Scientist: The target is a Donghicola protein containing a lysozyme inhibitor LprI N-terminal domain. Its site is a helical surface of mixed nonpolar and charged residues, and the binder is an 86-residue minibinder.

Target: MTFRMGAVCAVCLAAFMTPATAEVSIEAVDTCLEQAFTAGTNPNECVDQAHQTCGTMPEDMHSASALCFTKAREDWGAGIAAQMDALKAKADDKIMSIAGIEVKYDILSSLLQCDRMEELNRLSDQSGELILRQKAGCESTASGLAYVRLVWRSRSLK

Starting binder: NKKDKELLLAVALMIIAVFEQAPIEGEKVSEKEIEDRFKDHIDKFSEKEQKFLKSVIKKLVKIQDEDDPLEKIKAYKKKVKKKLSQ

Backbone model:
């Protein structure tokens, strides 16, 4: 007599396929962006919201905050890649080329500014842990803002 | 300790991110360039940990000259995360 239905396990598997291990949930960011676009508020605040966990750690947790931001940057990178793929389905090659160039130079310019910020911070008495946290946060914010601009660009296209 | 592991992984991931970005920009990264960019962070680790980070840099320099470097960098990143999470 079989008492157990495999259907219960299959339903649980579908629920488990929605991971929450990312430091930045692109799904949550997209919801925030949609609300900001509809309300006409500043969509860049969605990056600050996504960074709240990494950015509000206590001062004795600079190392954990730095690691949090390096993982958040990876999550933004995955979001940018997915958004570029989605744009490819509805934009022609010329638009895709322009979008790719825009994202490339947006990120490059911002990362160079993060290098300058680190150089200035090394002239101070700040701890190496704090300097690393500030650099990691700067680079993750740069990637997040690049994501926001890409989503805005994508919404303008049909 | 926990802080040392977090810092080591954070620096390792930031180094890997430079090599992930470079192919998108059509650029290659030298071993010297990375060591110079991260010198002040690398120098604060123990001698064993510095050797580890230098081995990560050397592996990434080699990978960027191989076929499909982004896929191989992604696979190597998973190995680094796994090693440092133990």

Colleague: Every structure and binding effect we discuss is computed rather than measured.

Scientist: Binder E25, in helix 1, rests on target K104 and L108, while H41, in helix 2, hydrogen-bonds to target E118 and touches L132. What's the likely effect of E25I with H41Y?

Colleague: Likely a gain in binding, so this becomes the parent sequence. I25 keeps target L108 and makes a backbone hydrogen bond to K104. Y41 keeps histidine's contacts and also leans against target E118. Better nonpolar packing may help, though neither swap is isolated.

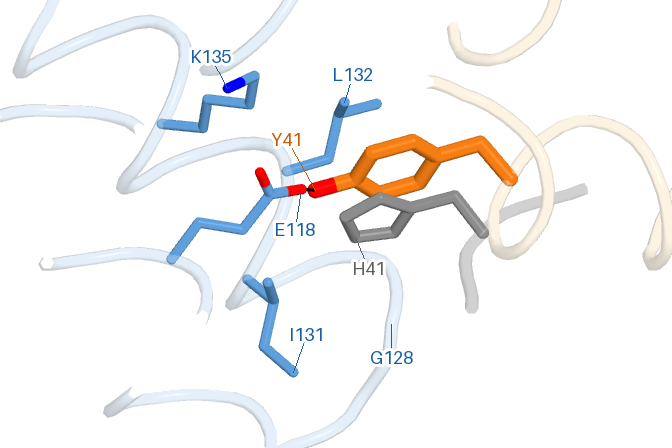
H41Y beside target E118 and L132, with the old side chain gray, the new one orange and target residues blue. The close-ups each come from a single predicted structure, whose polar contacts are dashed; some don't hold up in repeat predictions, and the text doesn't count them.

Scientist: In helix 1, D4 has no steady contact, while M14 nestles among target T70, L132, K135 and A136. Is binding enhanced by D4E with M14A?

Colleague: No, it's predicted to be greatly diminished, with no reliable placement of the binder. Alanine probably leaves a gap where methionine bridges target helices.

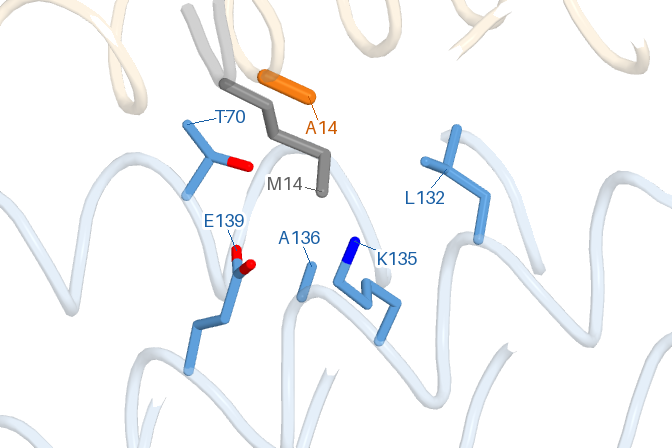
M14A among target T70, L132, K135 and A136.

Scientist: On the same helix, L7 touches target S63 and E129, and V11 touches target L132. Explain what L7K with V11S does to binding.

Colleague: It severely impairs predicted binding, and no convincing complex emerges. Making both side chains polar plausibly spoils the helix's hydrophobic face.

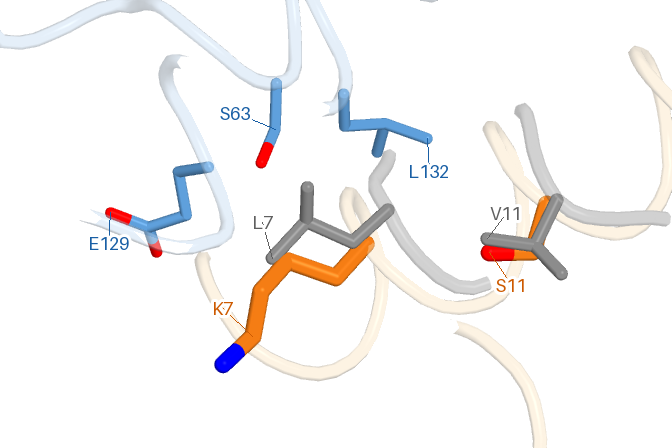
L7K and V11S near target S63, E129 and L132.

Scientist: Binder L9 lies against target L67, and I24, late in helix 1, against target K104 and I107. Does it bind better with L9F and I24M?

Colleague: No, far worse in the prediction. Both retain their partners, F9 adds target K71, and the backbone hydrogen bond to target K104 passes from I25 to M24. These contacts don't explain the loss.

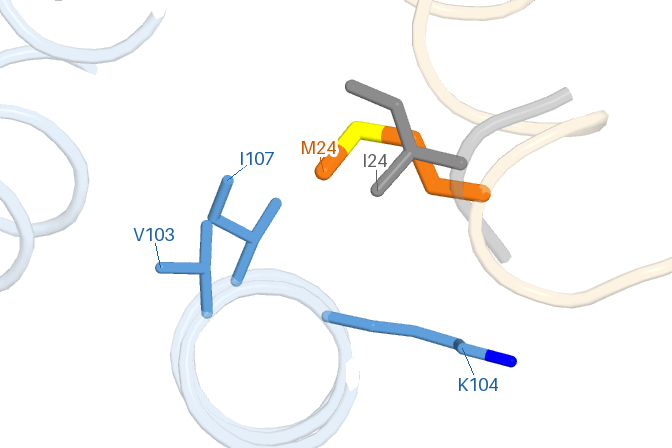
I24M beside target V103, K104 and I107.

Scientist: Binder Q21, in helix 1, touches target I107, and L9 still meets target L67. Does L9Q with Q21R reduce affinity?

Colleague: Yes, predicted affinity drops sharply. The binder sits differently, Q9 has no steady partner, and R21 only grazes target E23. Arginine may fit poorly near target I107, but either swap could be responsible.

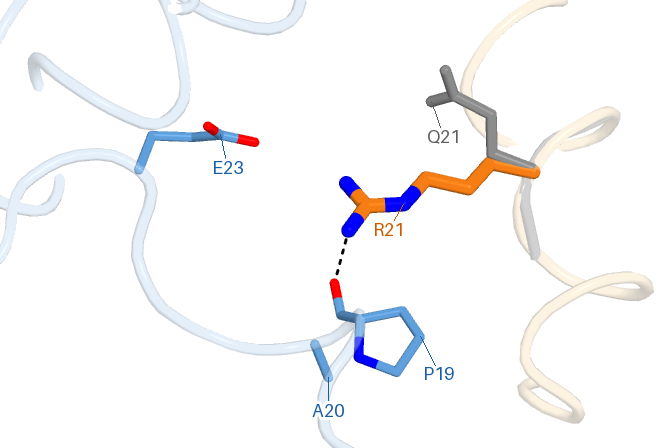
Q21R near target P19, A20 and E23, with the old binder overlaid on the new pose.

Scientist: In the starting design, L13 of helix 1 touches target T70, and in the parent sequence Q21 meets target I107. Good or bad for binding: L13M with Q21M?

Colleague: Bad, as modelled. M13 meets target L67 and M21 meets target G77, while binder E6 loses its hydrogen bonds to target S63 and A64. The helix may seat less well.

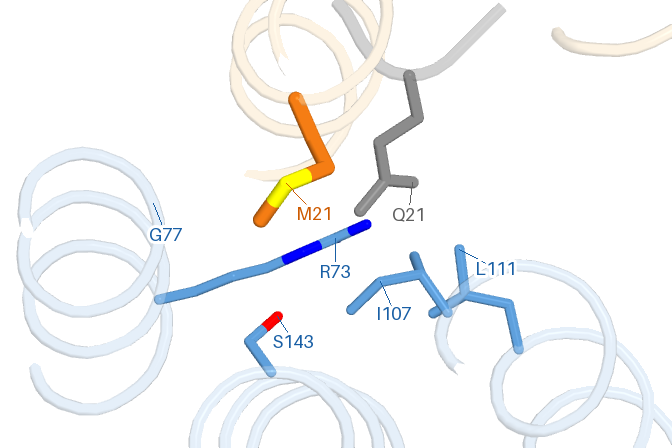
Q21M among target R73, G77, I107 and S143.

Scientist: Binder E6 makes those hydrogen bonds and, like L9, touches target L67. What's the likely effect of E6R with L9Y?

Colleague: Likely a large loss, with no dependable binding position. Reversed charge, added bulk or both may disrupt the fit early in helix 1.

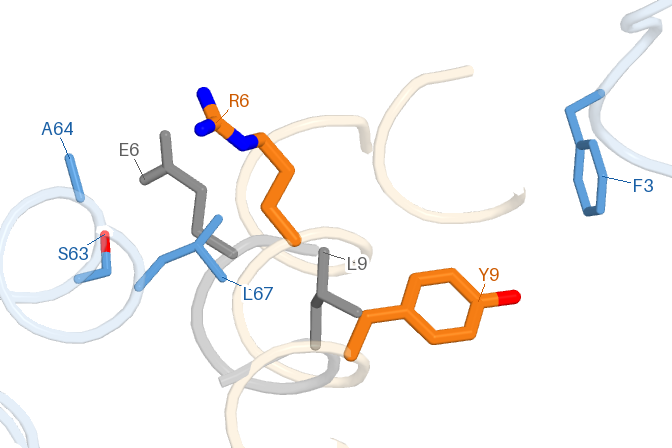
E6R and L9Y overlaid on the earlier pose, near target S63, A64 and L67.

Scientist: V18, in helix 1, has no steady partner, and D40, in helix 2, forms a salt bridge with target R122. Is binding enhanced by V18D with D40F?

Colleague: Yes, predicted binding is enhanced, and both swaps join the parent sequence. D18 pairs with target R73, despite the nearby negative E139. F40 lies against target R122, and binder Q21 gains a hydrogen bond to target S143. Aromatic rings can stack on arginine, which may offset the lost salt bridge.

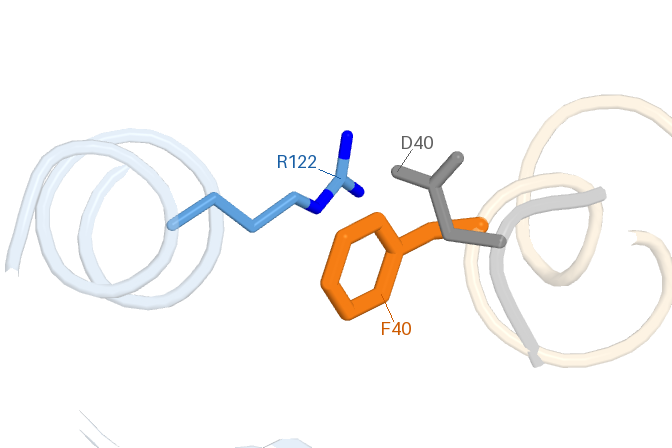
D40F beside target R122.

Scientist: Binder A10 touches target L67, while Y41 hydrogen-bonds to target E118 and contacts L132 and K135. Explain what A10F with Y41E does.

Colleague: It badly impairs modelled binding. F10 adds target S63, but binder E6 loses its packing there. E41 forms salt bridges with target R122 and K135, yet sits near the negative E118. Crowding, repulsion and the missing tyrosine ring could outweigh those bridges.

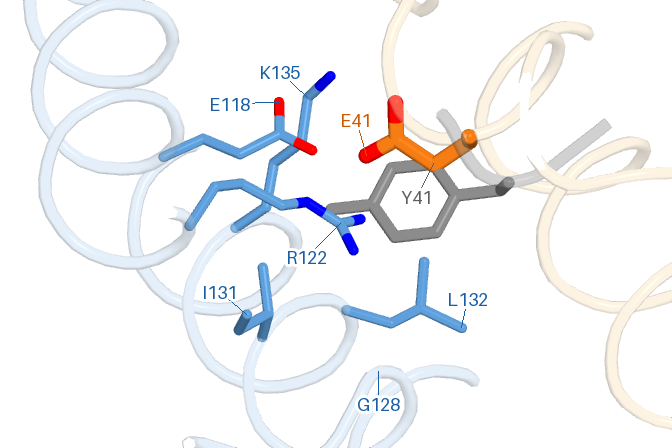
Y41E among target E118, R122, L132 and K135.

Scientist: Binder L7 now touches target E129, and I25 spans target K104, I107 and L108. Does it bind better with L7I and I25V?

Colleague: No, it's expected to bind worse. I7 keeps target E129, but V25 reaches only target K104. Valine seems too short to cover the nonpolar patch.

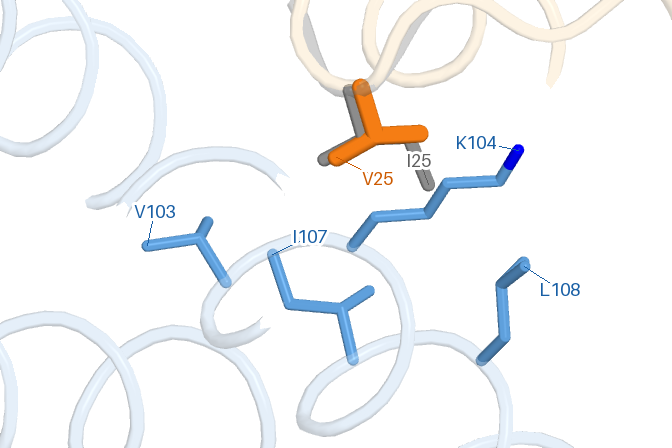
I25V beside target K104, I107 and L108.

Scientist: With binder L7 on target E129 and L13 now on target L67, does L7F with L13M reduce affinity?

Colleague: No, computed affinity increases, making this the parent sequence. F7 spreads across target G128, E129 and L132, while M13 stays on target L67. Binder F40 and Y41 also gain target I131. The ring's broader coverage is a plausible reason, though methionine may contribute.

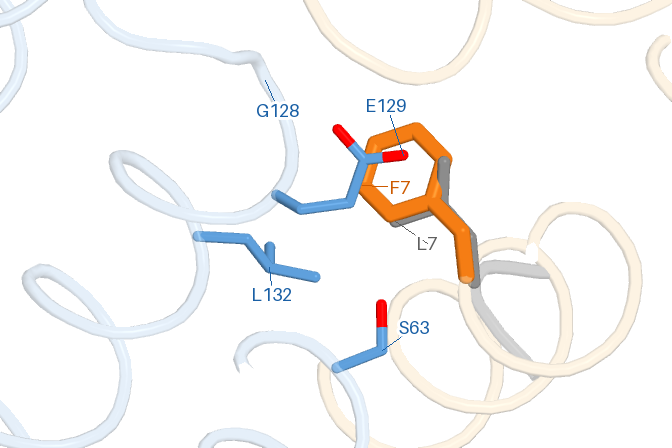
L7F beside target G128, E129 and L132.

Scientist: Binder Q21 now hydrogen-bonds to target R73 and S143, and L9 touches target L67. Good or bad: L9F with Q21L?

Colleague: Very bad, by prediction. The binder shifts, leaving F9 without a steady contact and L21 against target L108. Leucine cannot make glutamine's hydrogen bonds, and a ring at position 9 may also fit poorly.

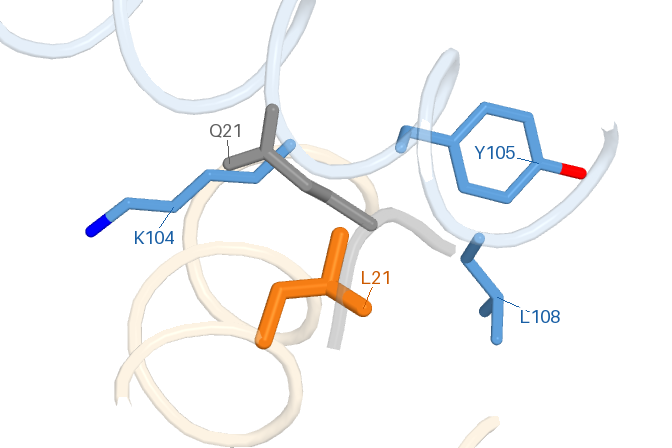
Q21L near target K104, Y105 and L108, with the old binder overlaid on the new pose.

Scientist: Binder I25 covers target K104, I107 and L108, while G26, in the following loop, has no steady contact. What's the likely effect of I25E with G26K?

Colleague: Likely a large loss. E25 pairs with target R73 and touches I107 and L111, K26 finds no steady partner, and binder E27 loses target L108. A charge at position 25 may draw this segment from its usual patch.

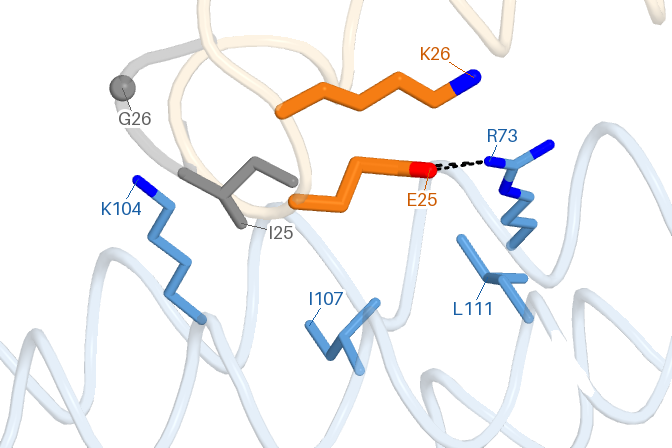
I25E and G26K near target R73, K104, I107 and L111, with the old binder overlaid on the new pose.

Scientist: Binder D18 pairs with target R73 near E139, and binder E20 sits near the like-charged target E74. Is binding enhanced by D18K with E20I?

Colleague: No, predicted binding is essentially unaltered, so the parent sequence stays. K18 faces the positive target R73, while I20 rests on target E74. Relieving repulsion between acids may balance the lost salt bridge.

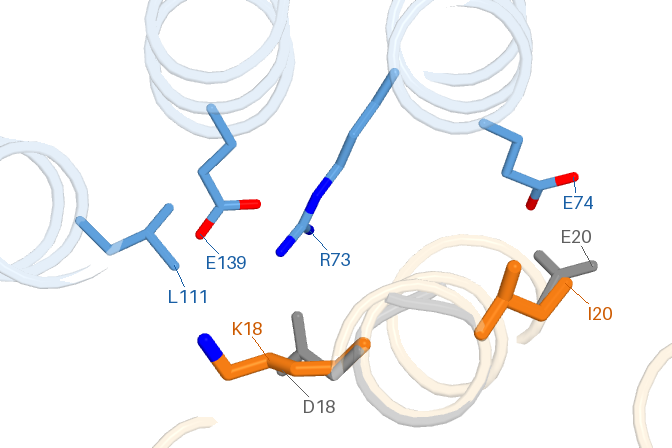
D18K and E20I near target R73, E74 and E139.

Scientist: Binder L9 touches target L67, and Y41 hydrogen-bonds to target E118 amid I131, L132 and K135. Explain what L9A with Y41W does.

Colleague: It leaves predicted binding about unchanged, and neither swap is kept. A9 only brushes target L67. W41 retains the hydrogen bond and trades target K135 for G128. Tryptophan apparently does tyrosine's job, though opposing effects could cancel.

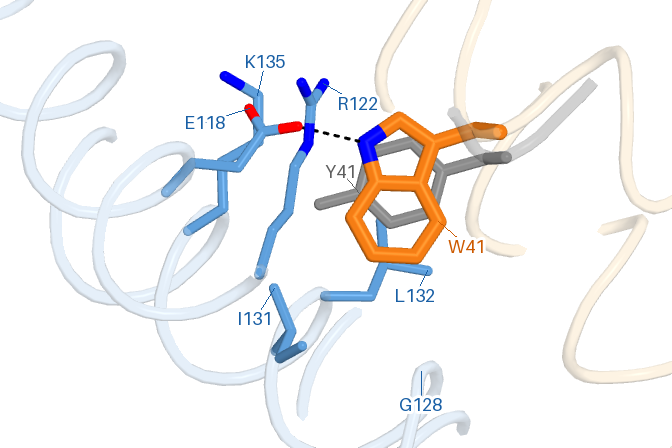
Y41W among target E118, G128, I131 and L132.

Scientist: Which design is best overall?

Colleague: The one carrying L7F, L13M, V18D, E25I, D40F and H41Y. It's predicted to bind far better than the start, with a confidently modelled interface.

Final binder: NKKDKEFLLAVAMMIIADFEQAPIIGEKVSEKEIEDRFKFYIDKFSEKEQKFLKSVIKKLVKIQDEDDPLEKIKAYKKKVKKKLSQ

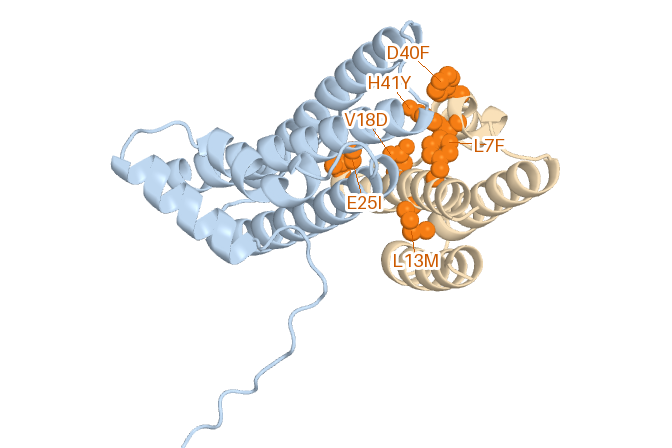
The final complex, with the target pale blue, the binder pale orange and changed side chains as orange spheres.

Scientist: What does this target want from a binder?

Colleague: The swaps come in pairs, so individual roles are inferred. The predictions favor a hydrophobic face on helix 1, with F7, V11 and M14 around target L132, M13 on target L67, and I25 reaching target I107 and L108. They favor glutamine at binder position 21, hydrogen-bonding to target R73 and S143. On helix 2, they favor a ring at 40 against target R122 and a hydrogen-bonding aromatic at 41 beside target E118. Binder D18's salt bridge appears negotiable.

They disfavor designs that shorten binder M14 or I25, make 7 and 11 polar, put acids at 25 or 41, reverse E6's charge, or place rings at 9 or 10. New salt bridges don't appear to rescue designs that give up this packing.